Designing a minibinder against NapD

A phenylalanine on a beta strand is the landmark of this site on the chaperone NapD from Alphaproteobacteria. Valines, an isoleucine and histidines share the sheet with it, and a glutamate-rich loop runs off one end. The binder has 65 residues and lays two helices across this surface. Nothing here is measured: the structures are modelled, and each effect on binding is a computed judgement of the modelled interface.

The target sequence, which may be one domain of the protein: MSDPRWHVSSAVVTVADGAWQEVRRLVEAIDGVEVHGGDDTRLIVTIEGTSTGQLGDKLTEINLMEGVLAANMVFEHAEEPEETTCHST

The starting binder: SEKRERLWRELVEAARRFLDEMERMLREAARSASAEELRRLRREFRRAEKDLAIMLAYFYMYLFQ

A model of the two together, with the target as the first chain:
Amino acid sequence: MSDPRWHVSSAVVTVADGAWQEVRRLVEAIDGVEVHGGDDTRLIVTIEGTSTGQLGDKLTEINLMEGVLAANMVFEHAEEPEETTCHST
Amino acid sequence: SEKRERLWRELVEAARRFLDEMERMLREAARSASAEELRRLRREFRRAEKDLAIMLAYFYMYLFQ
């Protein structure tokens, strides 16, 4: 059985004044989400998973955090399914 | 602003095409590569994919600051 499709996206998370450290902590606790930098008011995160739905769910979770003003996906790439490779002879 | 939005969309489209082409090349190499070489190429592709996504997020912040 081939691996599931791999999905990667990046997002910019805008945080309320003083919320940066707490939001970073909460975001880093989500499986497949990493913080890669930012400034005092914004975090750059990557969101990885095996479906567009998983990425969307994780983004929604971030948008609902206390202290998050907005979380906007800025780039997304999904790998092609491997079904044809799996059955090729 | 409208120029910024168009520049951004063109950049995202170019990045997506670049990754799609690299992935196509990886799939072609998979037909004749050893299992070890394929794992190495896949790892390298996924690193490039992630790095590009990060770079675009920084560029977005620059354009729409």

Each design is made from the reference, meaning the best binder so far, and compared with it. The starting binder is the first reference.

Q: Binder E23, on helix 1, lies against target E79 and E80 and hydrogen bonds to the backbone of E80, with its negative charge close to that of E79. What does E23→N do?

A: Predicted binding is about the same, and the reference stays. The shorter, neutral asparagine only grazes the two glutamates, and binder R27 no longer rests on target E80. Relief from repulsion may offset the lost contact.

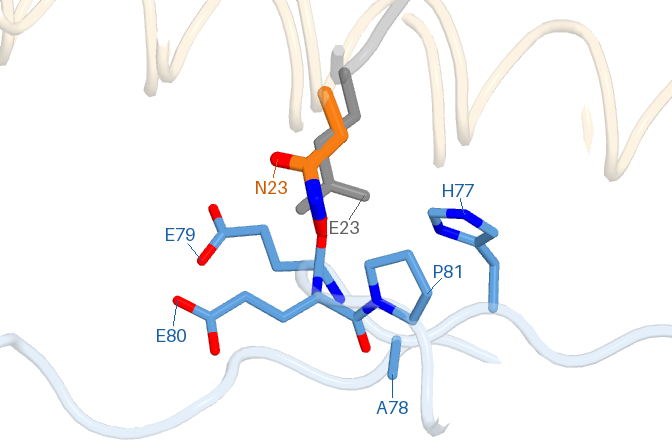
E23→N beside target H77 and E79 to P81, with the old side chain in gray, the new in orange and target residues in blue. Dashes in these pictures mark polar contacts in a single prediction; some don't hold up in repeat predictions, and the text doesn't count them.

Q: Binder L19, on helix 1, touches target F75 and H77. On helix 2, K50 forms a salt bridge with target E34, and A57 sits on target I44. How does L19→F/K50→M/A57→S fare?

A: It scores far below the reference. F19 keeps the leucine's partners, M50 trades the salt bridge for contact with target E48, and S57 stays on target I44 while hydrogen bonding to target S10. The lost charge pair could be costly, but so could extra bulk at 19 or polarity at 57.

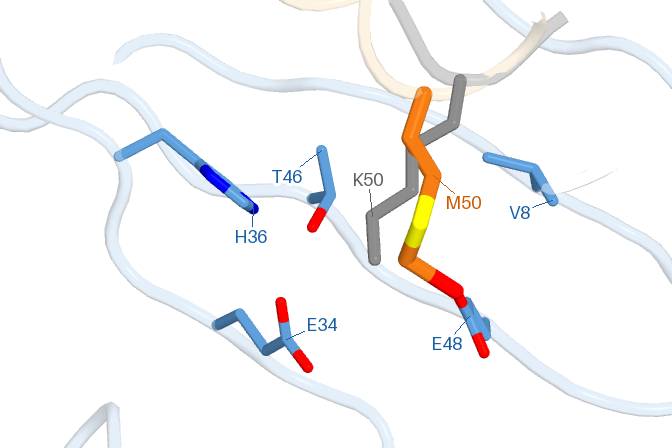
K50→M among target V8, E34, H36, T46 and E48.

Q: Binder I54, on helix 2, rests on target H36 and T46. What happens with I54→Y?

A: Predicted binding is much weaker. The tyrosine touches target H36 and I44, and the binder shifts, losing the hydrogen bonds from its D20 to target H77 and from its E23 to the backbone of target E80. The ring probably does not fit where the compact isoleucine does, so even helix 1 is disturbed.

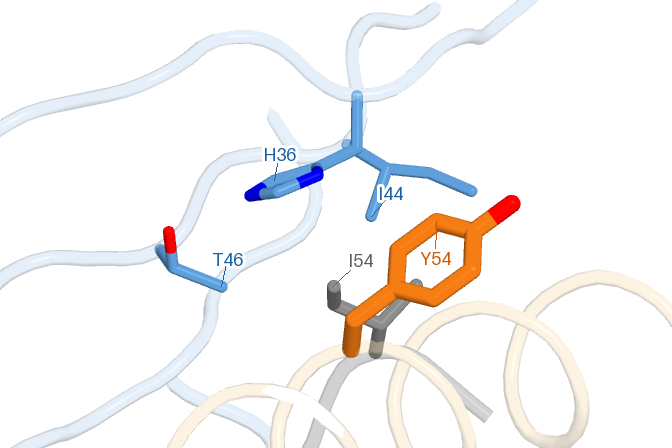
I54→Y with target H36, I44 and T46.

Q: Binder L19 and L56 meet target F75 from different helices, L19 also touches target H77, and binder F45 lies on target E79. Where does L19→T/F45→L/L56→V land?

A: It comes out behind in the prediction. T19 and L45 make no lasting contact, while V56 touches target V74 and F75. Binder W8, V12 and A15 lose their hold on that same pair, which suggests that the smaller side chains together leave helix 1 less well seated.

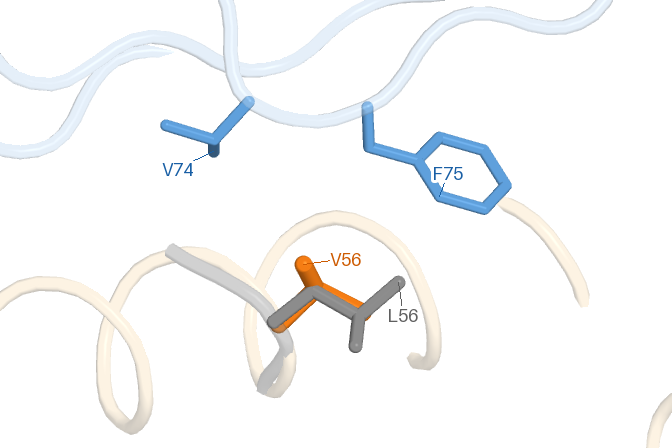
L56→V next to target V74 and F75.

Q: Binder R31, on helix 1, has no consistent contact with the target. What comes of R31→I?

A: The design scores level with the reference and is not kept. Isoleucine finds no steady partner either, which probably explains the tolerance. Elsewhere, binder K50 gains a salt bridge with target E48, and binder R27 stops leaning on target E80.

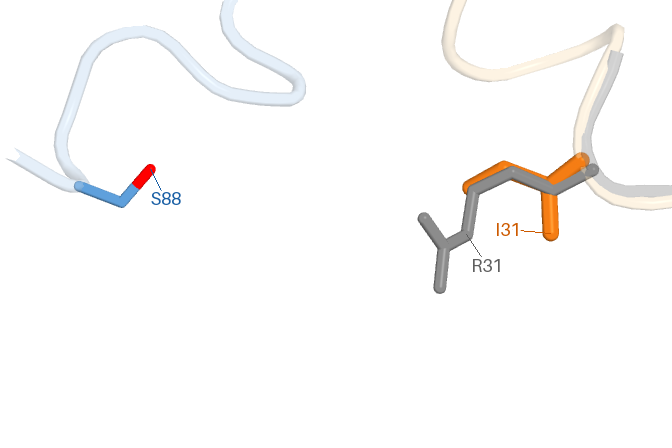
R31→I with target S88.

Q: Binder A15 touches target F75, binder L19 touches target F75 and H77, and binder I54 covers target H36 and T46. What is the effect of A15→Q/L19→Y/I54→T?

A: This is a far poorer predicted binder. It cannot be placed reliably on the target, so its contacts are unknown. Every change adds polarity where a nonpolar side chain meets the sheet, a plausible cause that cannot be pinned on any one of them.

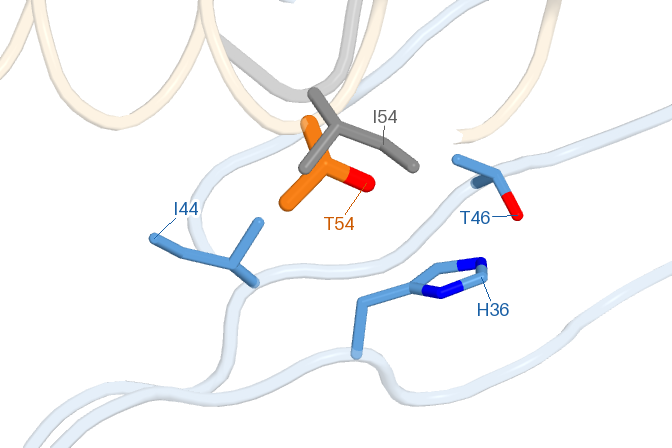
I54→T with target H36, I44 and T46.

Q: Binder R46, on helix 2, lies against target W6 and forms a salt bridge with target E79. How does R46→Q compare?

A: It falls far behind in the prediction, and no dependable binding arrangement emerges. Arginine can rest its long side chain on an aromatic ring while pairing with an acid. Glutamine is shorter and uncharged, and probably cannot do both jobs.

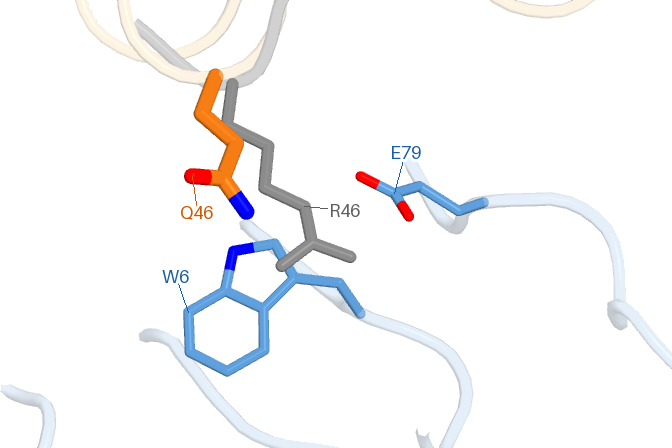
R46→Q laid onto the reference pose, with target W6 and E79.

Q: Binder W8, on helix 1, touches target V74, binder R31 has no steady partner, and the backbone of binder A53, on helix 2, hydrogen bonds to target S10. What about W8→F/R31→H/A53→Q?

A: The design scores far below the reference. F8 still touches target V74, and H31 stays free. Q53 adds hydrogen bonds to target V8 and S10 and presses on target F75, but helix 1 loses the A15 contact with that ring and its hydrogen bonds to target E76 and H77. The glutamine may be crowding helix 1, though it is not tested alone. New hydrogen bonds do not guarantee a better interface.

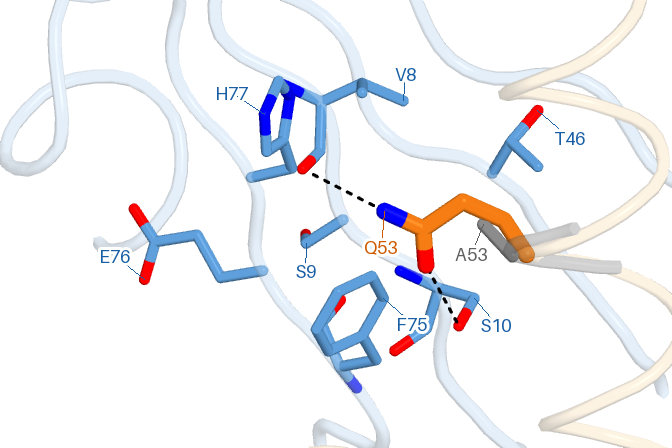
A53→Q among target V8 to S10, T46 and F75 to H77.

Q: Binder I54 offers a branched hydrocarbon to target H36 and T46. What does I54→Q do?

A: Predicted binding is far weaker, and the binder's placement becomes uncertain. A likely reason is that the amide must shed water to lie against the sheet and gets too little in return.

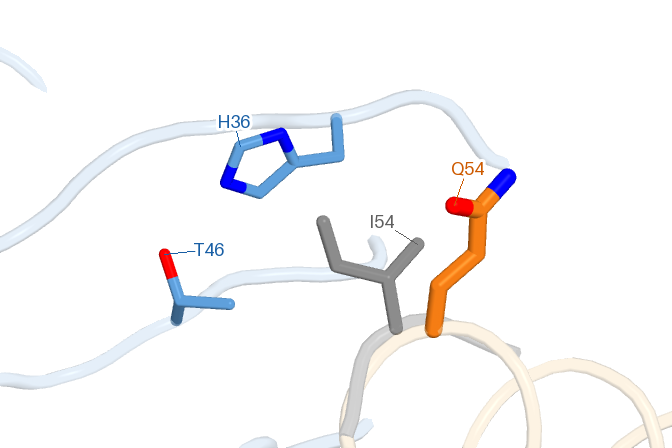
I54→Q laid onto the reference pose, with target H36 and T46.

Q: On helix 2, binder R42 pairs with target D3 and E82, and binder Y58 touches target I44 and hydrogen bonds to the backbone of target H36. The binder's terminal Q65 just brushes the target's own R42. How does R42→A/Y58→N/Q65→F turn out?

A: It is a much poorer predicted binder, with no trustworthy position on the target. Removing salt bridges and an aromatic contact may loosen helix 2 at both ends, but the separate contributions are unknown.

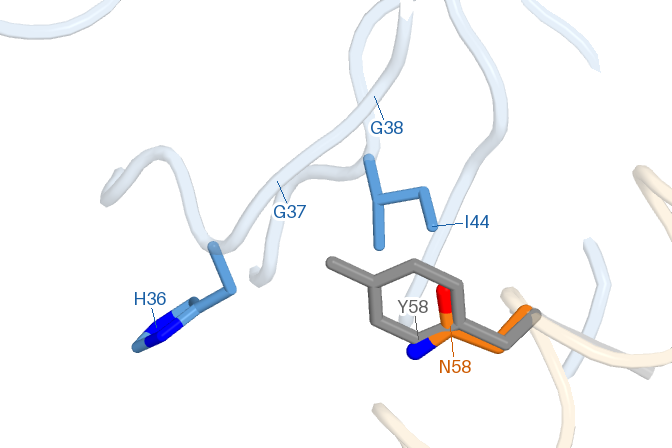
Y58→N near target H36, G37, G38 and I44.

Q: Binder R16, on helix 1, hydrogen bonds to the backbone of target E76, while binder F45 and A57 touch target E79 and I44 respectively. What follows from R16→S/F45→Q/A57→W?

A: The design comes out far behind in the prediction, and its contacts cannot be read with confidence. Tryptophan in an alanine's space is a natural suspect, although the other changes may also contribute.

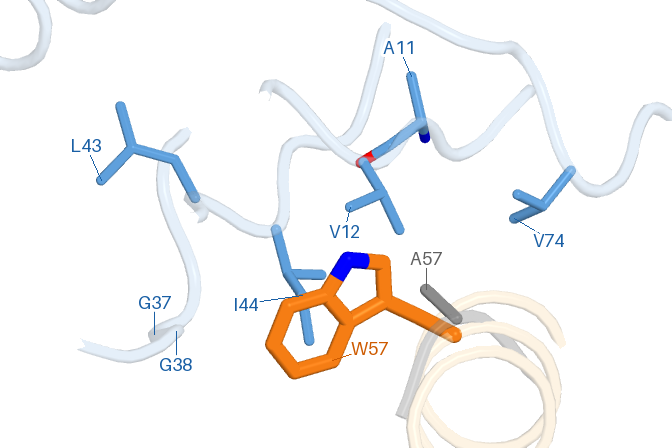
A57→W laid onto the reference pose, near target V12, G37, G38, I44 and V74.

Q: Binder A57 meets target I44 with only a methyl group. What does A57→K do by itself?

A: It scores far below the reference and yields no reliable pose. Helix 2 probably runs too close to this nonpolar part of the sheet to admit a long, charged side chain. A preference for something small and nonpolar also fits the designs carrying serine and tryptophan here.

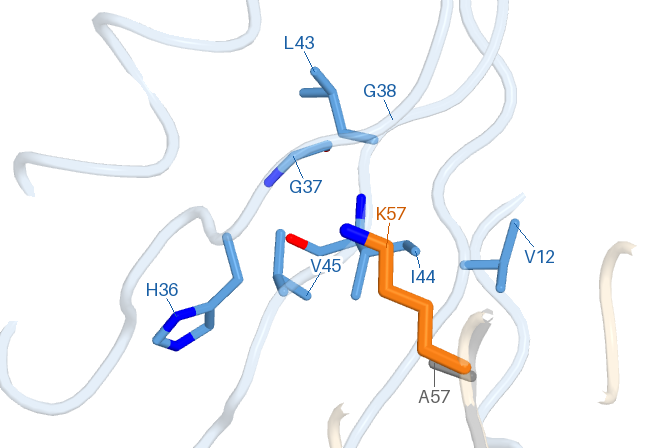
A57→K laid onto the reference pose, near target V12, H36 to G38 and I44.

Q: The ring of binder F45, on helix 2, lies on target E79. How does F45→L fare alone?

A: The prediction is essentially unchanged, and F45 stays. Leucine hardly reaches target E79, so that contact seems to matter little. The earlier setback with L19→T/F45→L/L56→V therefore more likely comes from the other two changes or from the combination.

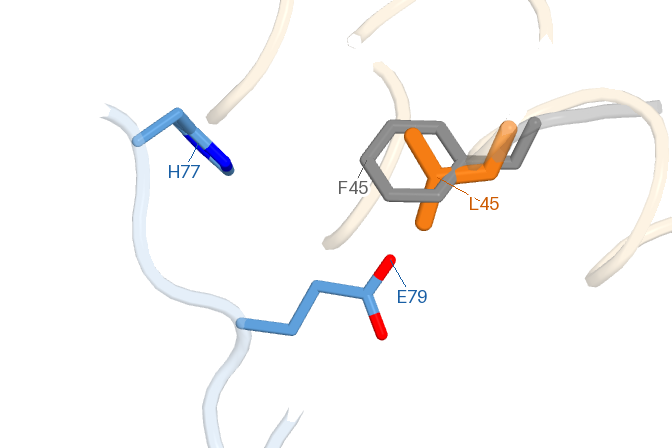
F45→L beside target H77 and E79.

Q: Asparagine is fairly close in size to binder I54, which sits on target H36 and T46. What happens with I54→N?

A: Predicted binding drops sharply, and the binder has no well-defined placement. With tyrosine and glutamine also far behind as single changes, the position appears to need both the shape and the nonpolar character of isoleucine.

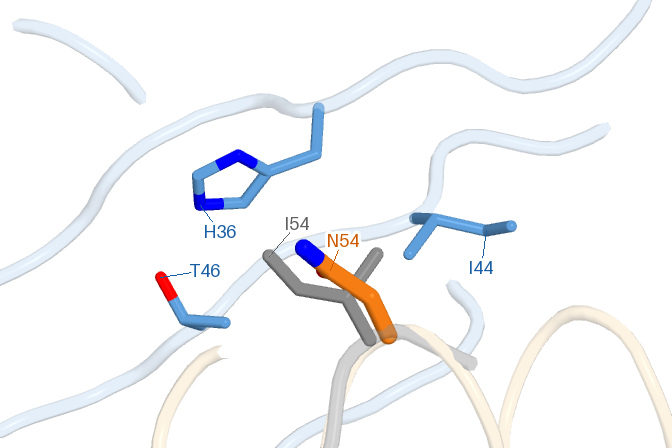
I54→N laid onto the reference pose, with target H36, I44 and T46.

Q: The binder's V12, on helix 1, touches target F75. Where does V12→R land?

A: It comes out ahead in the prediction and becomes the reference, so R12 is carried forward. The arginine touches target F75 just as valine does, and the contacts do not explain the gain. Its long side chain may cover the ring while its positive charge suits an acidic target.

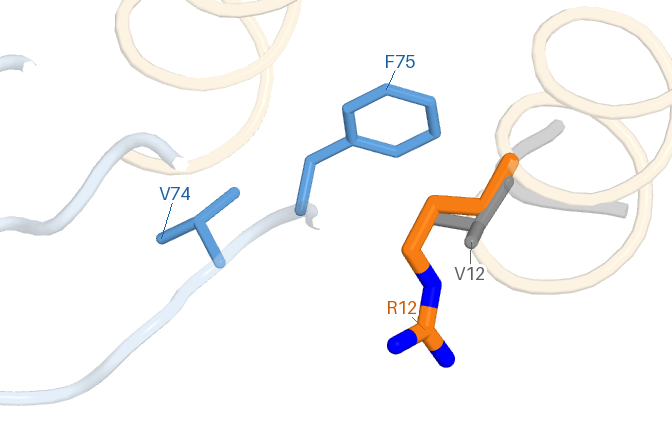
Binder V12→R next to target V74 and F75.

Q: In this reference, binder M61, near the end of helix 2, lies among target V12, G38, D39, R42 and I44. What is the effect of M61→Y?

A: Predicted binding is weaker, and the change is dropped. Tyrosine hydrogen bonds to target D39 and still touches target R42 and I44, but leaves target V12 and G38. Binder F45, R46 and E49 also lose packing against target E79. The rigid ring may fit this spot less well than an aliphatic chain.

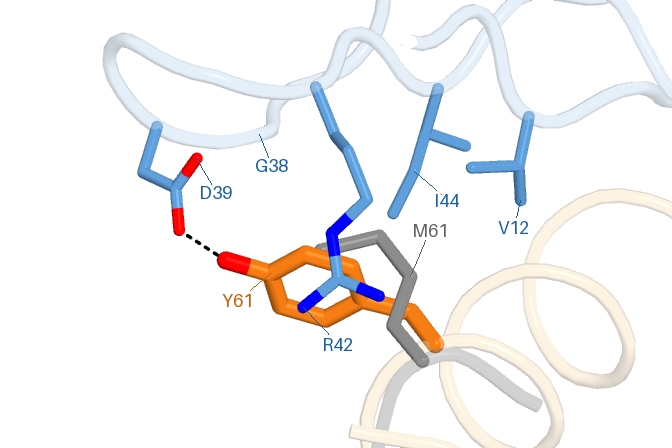
M61→Y among target V12, G38, D39, R42 and I44.

Q: On helix 2, binder E49 hydrogen bonds to target H77 and touches target V8 and the like-charged E79. Binder Y58 meets target I44 and the backbone of target H36, and binder M61 lies among target V12, G38, D39, R42 and I44. How does E49→A/Y58→F/M61→L compare?

A: It scores above the reference and replaces it, with all three changes kept. A49 touches target W6, F58 stays on target I44 without the hydrogen bond, and L61 holds target V12, R42 and I44. Binder R42 and R27 gain salt bridges with target E79 and E80 respectively, although binder D20 loses its bond to target H77 and binder E23 now sits near the charge of target E80. Removing an acid beside the acidic loop plausibly helps, but no change is isolated here.

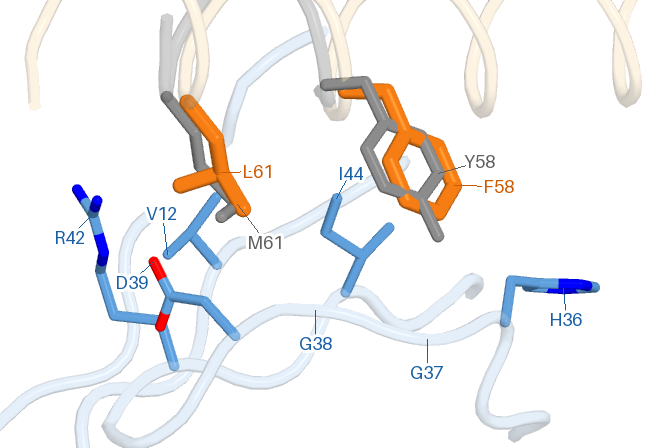
M61→L and Y58→F with target V12, H36 to D39, R42 and I44.

Q: Binder L38, on helix 2, makes no lasting contact with the target. What does L38→T do?

A: The two designs are about even in the prediction, so the reference stands. Threonine has no steady target partner either. Binder E23 gains hydrogen bonds to target H77 and the backbone of target E80, while binder R27 loses its salt bridge, shifts that may cancel out.

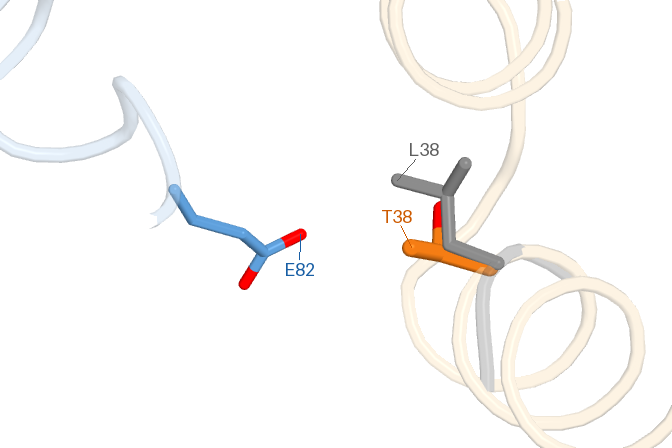
L38→T with target E82.

The best design overall carries V12→R/E49→A/Y58→F/M61→L. Its predicted binding is far stronger than that of the starting binder, and its interface is modelled with confidence.

Its sequence: SEKRERLWRELREAARRFLDEMERMLREAARSASAEELRRLRREFRRAAKDLAIMLAFFYLYLFQ

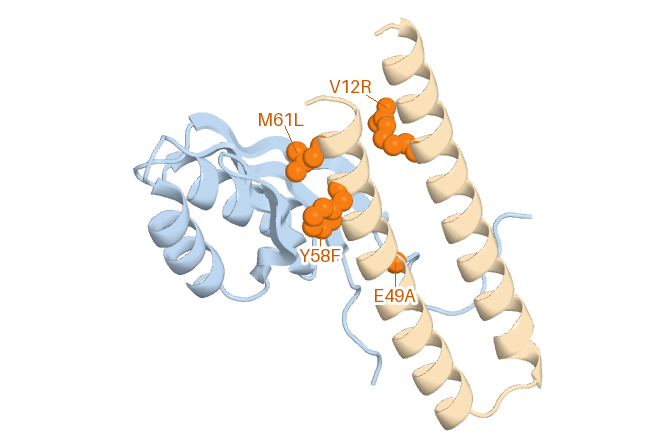
The final complex, with the target in pale blue, the binder in pale orange and the side chains that differ from the start as orange spheres.

Against the target's sheet, the predictions favor closely fitted nonpolar side chains on helix 2. The clearest cases are isoleucine at binder position 54, on target H36 and T46, and alanine at 57, on target I44 and V74. Polar or bulky replacements at either are best avoided. Binder F58 and L61 extend this surface over target I44 and V12, whereas tyrosine at 61 is disfavored. Binder A53 bonds to target S10 through its backbone and is probably best left small.

Around target V74 and F75, the favored design keeps binder W8, A15, R16, L19 and L56, although the evidence for each comes from combined changes. Arginine is preferred to valine at binder position 12, even though it is not among the steady contacts of the final complex.

Toward the target's acids, the predictions favor positive charge. Binder R46, on target W6 and E79, has the most direct support. It is joined by binder R42 at target E79, binder R27 at target E80 and binder K50 at target E34 and E48, with a neutral alanine at binder position 49. Binder positions 23, 31, 38 and 45 tolerate the single changes tried. Overall, the predictions favor keeping the salt bridges and the snug nonpolar fit over trading them for extra hydrogen bonds.